# Substitutions in a minibinder against a Paenibacillaceae DUF3906 protein

The target was a DUF3906 family protein from Paenibacillaceae.

Target sequence: MFLYKIELQLPEGKQAHLIVLAATDEKAFSYVESHVQRHYLHMPELQSIAIVEKKRTDPGSGYLIEG

Starting binder sequence: SNRLDIRTLITEDDEDPREAVILSDTALRQIRKRKRVKIIVTSKYVKKESEKKSVIDFLIEQIKKNGIKQKIEIIFDFDGEIFIVNIN

In silico complex, binder last:
């Protein structure tokens, strides 16, 4: 089981980060559309989908995200 | 947009580096919506030439087997050693 950080490029220069648990990279990608669709009123066009970090899930695993 | 970028990362935790380049249903659906796609595969941990070839061949074969007609540029970055493959 891995903790993924996925960076998304959206229209108008917008960027989003998705943090997801998945067993494999294939599964992590498979969760992208549903998370994006649930967050936005209208599904935005995904211009870039990038796994930028991946680590095993252990107690204390996480990502620092600067706002 | 007629373009899509996809980036994957092979880490030391990948038992088989080919698993990081499996094209998911989501990836295939997104690829089919565009005319041109760039796929970037990076690793600092794949060092053997046979493994590099295995990763490269596996991704190319998946693109062919899935009947992808889009222009695909694949960039493999194995710790600074770059391979570029163009399909269609």
């Amino acid at each position: 089981m891995f903790l993924y950080k996925i960076e998304l490029q959206l229209p108008e220069g917008k960027q989003a980060h998705l943090i997801v648990l998945a067993a494999t990279d294939e599964k992590a990608f498979s969760y992208v559309e549903s998370h994006v669709q649930r967050h936005y009123l209208h599904m935005p066009e995904l211009q870039s989908i990038a796994i930028v970090e991946k680590k095993r899930t252990d107690p204390g695993s996480g990502y620092l995200i600067e706002g | 947009s007629n373009r899509l970028d996809i980036r994957t990362l092979i880490t030391e935790d990948d038992e088989d580096p080919r698993e990081a380049v499996i094209l998911s249903d989501t990836a295939l659906r997104q690829i089919r919506k565009r005319k041109r796609v760039k796929i970037i595969v990076t690793s600092k941990y794949v060092k053997k030439e046979s493994e590099k070839k295995s990763v490269i061949d596996f991704l190319i074969e998946q693109i062919k087997k899935n009947g992808i007609k889009q222009k695909i540029e694949i960039i493999f970055d194995f710790d600074g050693e770059i391979f570029i493959v163009n399909i269609n």

All structures and binding outcomes described here were computed, and none was checked by experiment.

## R to H at position 7 and I to M at position 22

The first candidate combined R to H at position 7 with I to M at position 22, and predicted affinity was essentially unchanged. In the binder's first strand, R7 formed backbone hydrogen bonds with target I49 and I51 and lay against target A50. H7 did the same, as might be expected where pairing runs through the main chain. In a binder loop, M22 took over the contact that I22 had made with target E26. The starting design remained the incumbent.

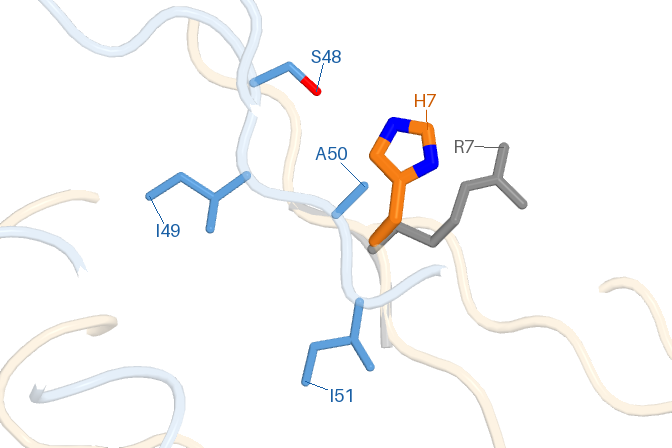
R to H at binder position 7, with the old side chain in gray, the new one in orange, and target S48, I49, A50 and I51 in blue. Each close-up shows one of several predicted models, with close polar atoms joined by dashes; some don't hold up in repeat predictions, and the text doesn't count them.

## I to M at position 6

Changing I to M at position 6 was expected to reduce affinity. I6, in the first strand, rested against the ring of F29 on the target's helix. The methionine candidate could not be placed reliably, so its contacts were unknown. Isoleucine's branched side chain favors strands, and the more flexible methionine may have supported this one less well.

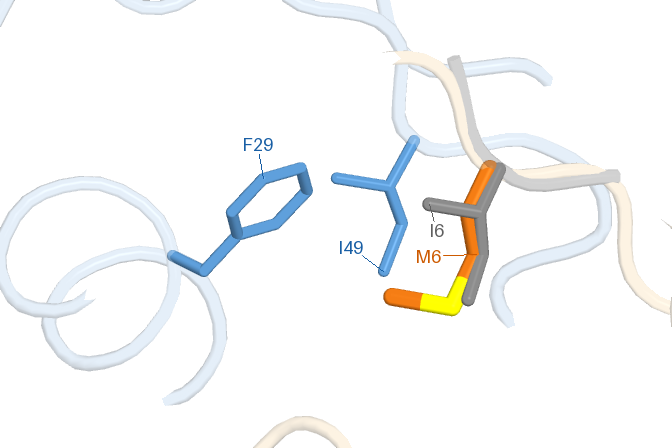
I to M at binder position 6, shown with target F29 and I49.

## D to T at position 14

Predicted binding was weaker with D to T at position 14. The binder's loop residue D14 formed a salt bridge with target K54, although it also lay near the like charge of target D25. No dependable bound structure emerged for T14. A neutral side chain would remove both the attraction and the repulsion, and the outcome suggested that the attraction mattered more.

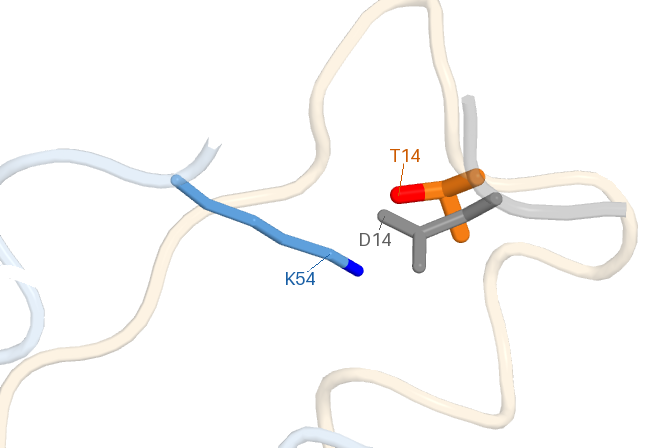
D to T at binder position 14, shown with target K54.

## D to Y at position 14 and R to K at position 34

Together, D to Y at position 14 and R to K at position 34 were predicted to destabilize the complex. Both loop positions carried salt bridges in the incumbent, D14 to target K54 and R34 to target E45, and R34 also hydrogen-bonded to the backbone of target L46. Tyrosine lacks aspartate's charge, while lysine keeps arginine's charge but offers less scope for hydrogen bonding. The candidate's placement was uncertain, and either substitution or both could have been responsible.

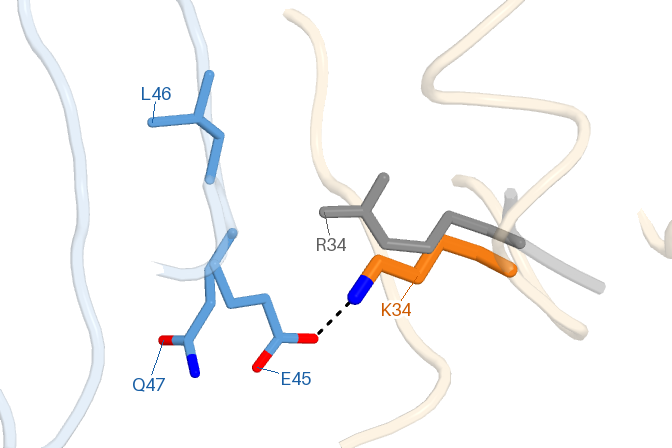
R to K at binder position 34, shown with target E45, L46 and Q47.

## Q to N at position 30

With Q to N at position 30, predicted affinity fell. Q30 reached from the binder's second helix to make a hydrogen bond with target E33. Asparagine carries the same amide on a side chain one carbon shorter, so it may have fallen short of that partner, although the model was too uncertain to confirm this.

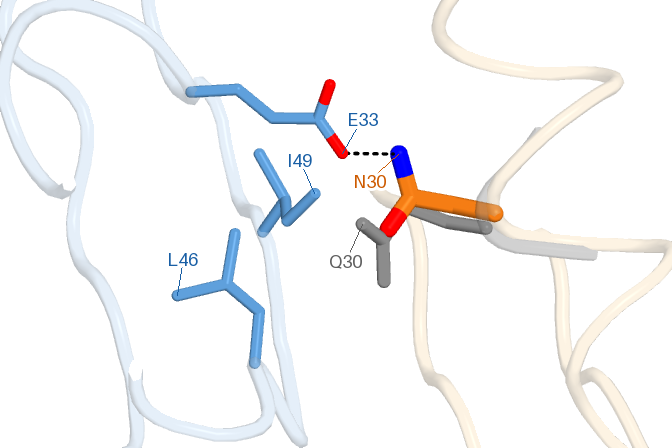
Q to N at binder position 30, shown with target E33, L46 and I49.

## D to P at position 5 and K to Y at position 33

A candidate carrying D to P at position 5 and K to Y at position 33 was expected to reduce affinity sharply. Binder D5 paired through its backbone with target Q47 and I49 and lay against target S48, whereas K33, in the binder's second helix, only grazed target E33. Neither new residue could be located with confidence. Proline has no backbone amide hydrogen and fits poorly in a paired strand, which made it the likelier cause, but the substitutions were not tested separately.

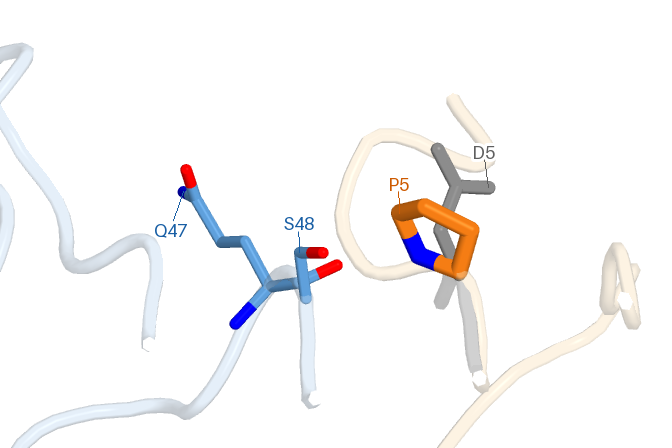
D to P at binder position 5, with the candidate overlaid on the incumbent's pose and target Q47 and S48 drawn.

## L to N at position 4

Predicted binding was far weaker after L to N at position 4. L4, in the first strand, leaned on target Q47 right beside the backbone pairing. The asparagine candidate gave no trustworthy arrangement on the target. A smaller, polar side chain plausibly removed nonpolar packing that held this end of the strand in place.

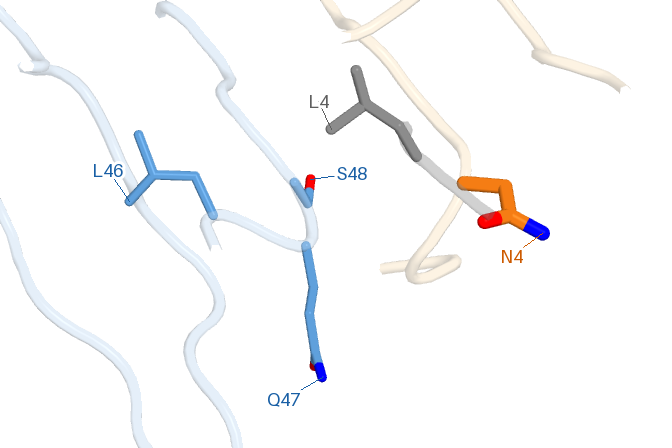
L to N at binder position 4, shown with target L46, Q47 and S48.

## T to H at position 26

Substituting T to H at position 26 was expected to hurt binding. T26, in the binder's second helix, sat against target F29 and E33. Where H26 would lie remained unresolved, but its polar ring may have been a poor match for the largely nonpolar surface around target F29.

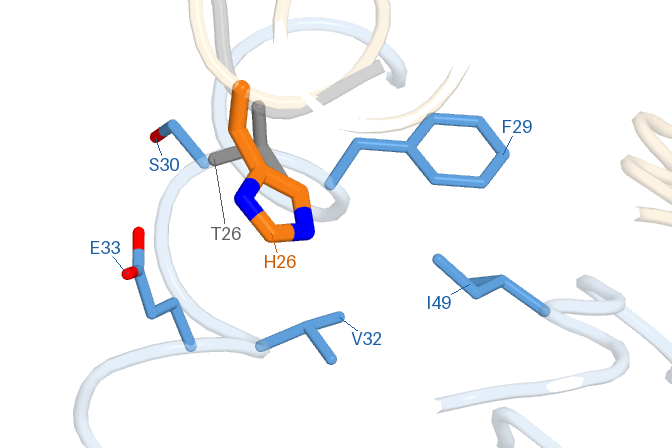
T to H at binder position 26, shown with target F29, S30, V32, E33 and I49.

## R to A at position 7 and L to Y at position 9

Predicted affinity fell when R to A at position 7 was combined with L to Y at position 9. In the incumbent's first strand, R7 paired with the target backbone and covered target A50, while L9 touched target I51 and V52 and made a backbone hydrogen bond to target K54. The new contacts could not be established. Alanine may have offered too little packing, or tyrosine too much bulk, and this candidate could not distinguish the two.

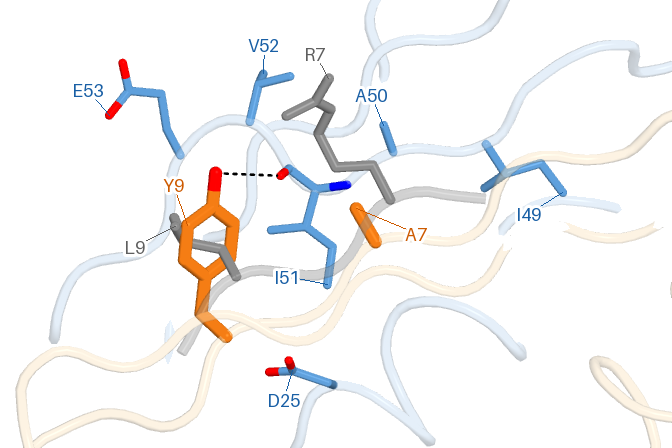
R to A at binder position 7 and L to Y at position 9, shown with target D25, I49, A50, I51, V52 and E53.

## R to W at position 34

The substitution of R to W at position 34 was predicted to destabilize the complex. Binder R34 had engaged both the charge of target E45 and the backbone of target L46. Tryptophan was not reliably positioned, but a neutral ring cannot make that salt bridge, which probably contributed to the loss. The starting design was still the incumbent.

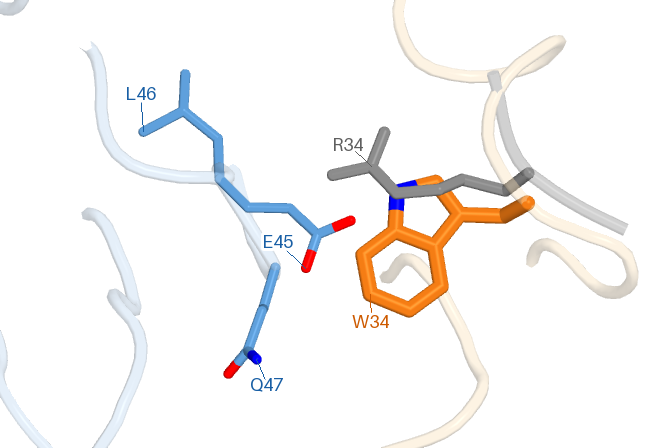
R to W at binder position 34, shown with target E45, L46 and Q47.

## D to E at position 5 and T to F at position 26

Combining D to E at position 5 with T to F at position 26 was expected to enhance affinity greatly. E5 kept the backbone pairing with target Q47 and I49 and the contact with target S48. Where T26 had met target F29 and E33, F26 reached across target V32, E33, M43, L46 and I49. Elsewhere, binder T8 gained a hydrogen bond to target D25, and binder Q30 lost its bond to target E33.

A phenyl ring covering a mostly hydrophobic patch was the most visible explanation, and it fitted the poorer result with polar histidine. Glutamate also suits strands better than aspartate does, however, so neither substitution could take sole credit. Both were carried forward in the new incumbent.

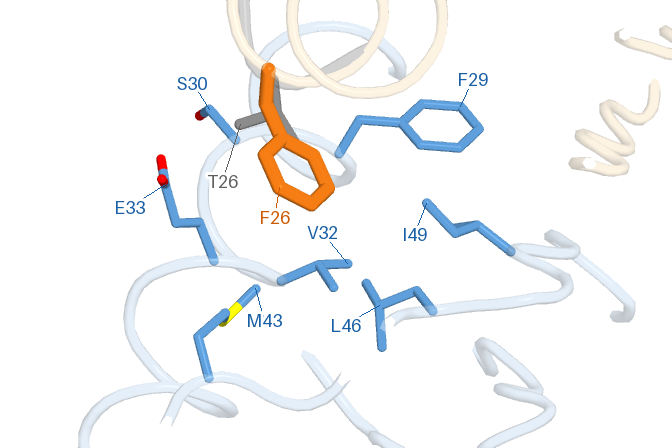
T to F at binder position 26, shown with target F29, S30, V32, E33, M43, L46 and I49.

## L to F at position 9

With L to F at position 9, predicted affinity fell steeply. In this incumbent, L9 made a backbone hydrogen bond to target K54. F9 kept it and added packing along target I51, V52, E53 and K54, so the contacts did not explain the loss. As with the earlier tyrosine, an aromatic ring may have been hard to accommodate at this point in the strand. Leucine was retained.

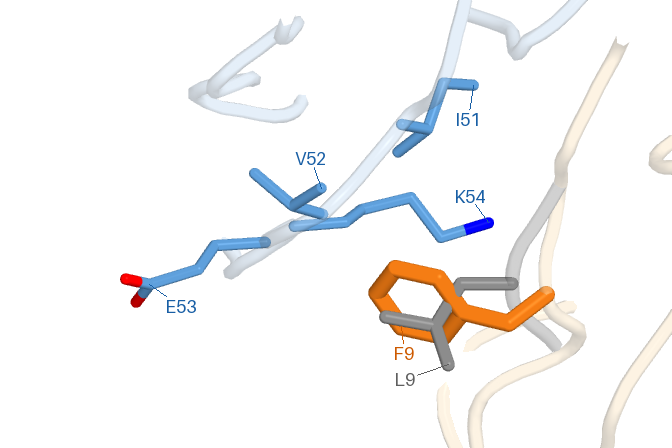
L to F at binder position 9, shown with target I51, V52, E53 and K54.

## E to Y at position 5

Changing E to Y at position 5 was expected to hurt binding. Y5 preserved the strand pairing with target Q47 and I49 and still lay against target S48, while binder L4 picked up a contact with target Q47. Nothing in these contacts accounted for the result, which suggested that the side chain mattered even with the pairing intact. E5 stayed.

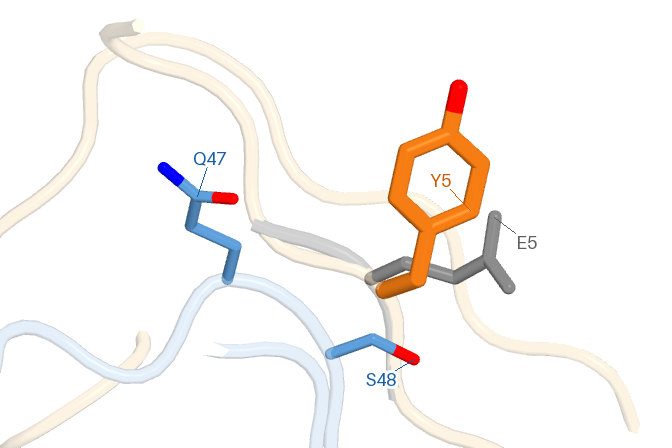
E to Y at binder position 5, shown with target Q47 and S48.

## L to Y at position 23

Predicted binding was about the same with L to Y at position 23. This loop position lay at the edge of the interface, where leucine only brushed target E26 and tyrosine brushed target E26 and F29. Binder L4 and S24 gained contacts with target Q47 and S30, respectively, and binder T8 traded its hydrogen bond to target D25 for packing against target F29. These shifts brought no clear net benefit, and the substitution was not kept.

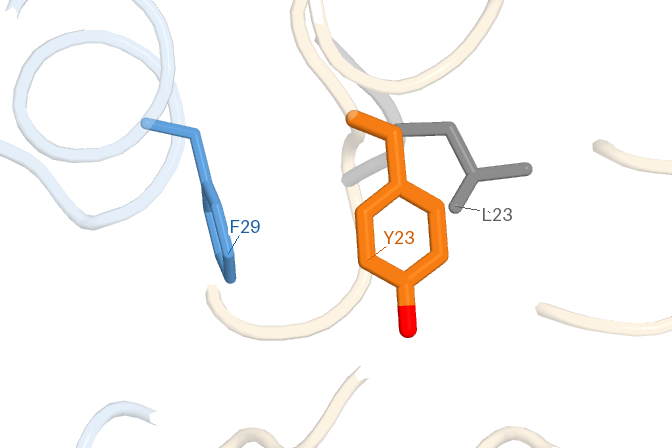
L to Y at binder position 23, shown with target F29.

## A to L at position 27

The substitution of A to L at position 27 was predicted to stabilize the complex. A27, in the second helix, had no consistent contact with the target, whereas L27 reached target F29. Binder T8 and F26 also settled against that ring, and binder L4 met target I49. In exchange, binder I6 lost its contact with target F29, and binder T8 and L9 lost their hydrogen bonds to target D25 and K54, respectively. Better burial of target F29 appeared to outweigh those losses, and this candidate became the incumbent.

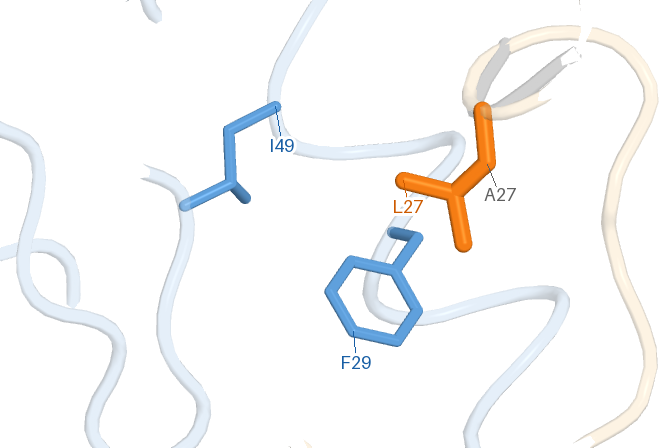
A to L at binder position 27, shown with target F29 and I49.

## L to Q at position 9

Predicted binding was weaker after L to Q at position 9. L9 now rested against target E53, and Q9 instead hydrogen-bonded to the backbone of target I51 and V52. Binder I6 regained target F29, but binder T11, S24 and F26 lost their respective contacts with target K54, E26 and F29. The new hydrogen bonds may not have repaid the lost packing and the cost of stripping water from an amide. The incumbent stood.

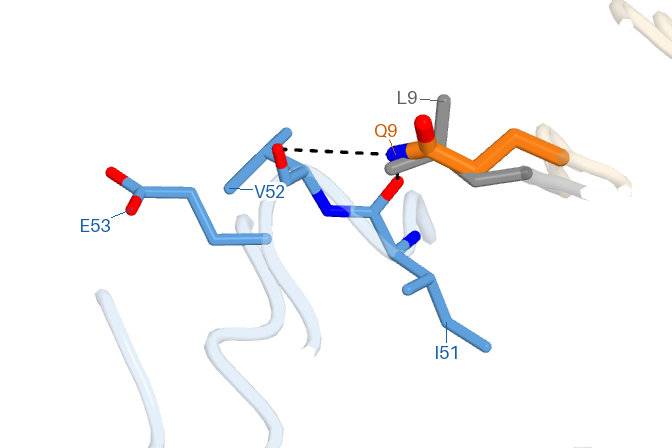
L to Q at binder position 9, shown with target I51, V52 and E53.

## T to F at position 8

Predicted affinity rose with T to F at position 8. Both side chains extended from the first strand to meet target F29, so the partner did not change. The larger aromatic residue probably covered that ring more fully than threonine could, although the contacts alone did not establish this. The substitution was carried forward.

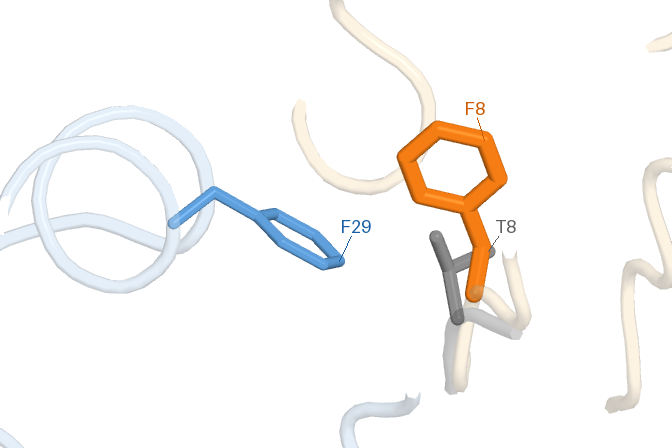
T to F at binder position 8, shown with target F29.

## The design with E5, F8, F26 and L27

The best design overall carried D to E at position 5, T to F at position 8, T to F at position 26 and A to L at position 27. Its interface was modelled with confidence, and its predicted binding was far stronger than that of the starting design.

Final binder sequence: SNRLEIRFLITEDDEDPREAVILSDFLLRQIRKRKRVKIIVTSKYVKKESEKKSVIDFLIEQIKKNGIKQKIEIIFDFDGEIFIVNIN

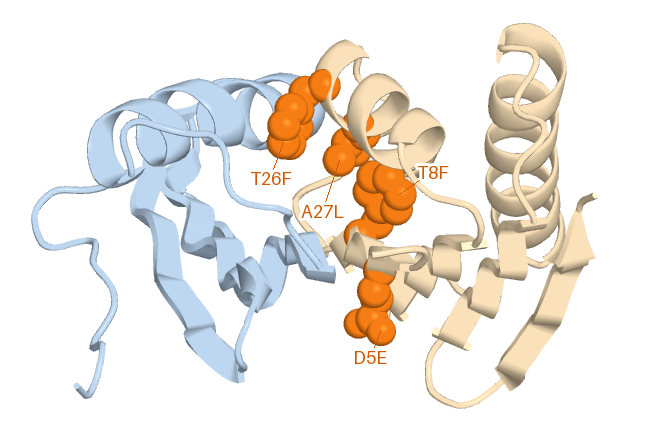
The whole final complex, with the target in pale blue, the binder in pale orange, and the side chains that differ from the start as orange spheres.

## What the predictions favored for this target

The predictions favored a binder strand that paired through positions 5 and 7 with the backbone of target Q47, I49 and I51, supported by hydrophobic packing beside it. Binder F8 and L27 covered target F29, and each improved predicted binding as a single substitution. Binder F26 covered target V32, E33, M43 and I49, although its benefit was seen only together with E5. Along the binder strand, aliphatic residues were preferred to the alternatives tried at positions 4, 6 and 9, glutamate suited position 5, and position 7 appeared to accept arginine or histidine.

Around that core, the favored design placed opposite charges together. Binder D13 and D14 formed salt bridges with target R56 and K54, and binder R29 and R34 with target E33 and E45. Of these, only positions 14 and 34 were varied, and predicted affinity fell when either lost its charge.

The predictions argued against polar replacements at binder positions 4, 9 and 26, methionine at position 6, aromatic rings at positions 5 and 9, and probably proline within the paired strand. Shortening binder Q30 was also unfavorable in the starting design, though its hydrogen bond later proved dispensable. Added bulk was expected to help where it met target F29 and the neighboring hydrophobic patch, while extra contacts elsewhere were a poor guide to predicted affinity.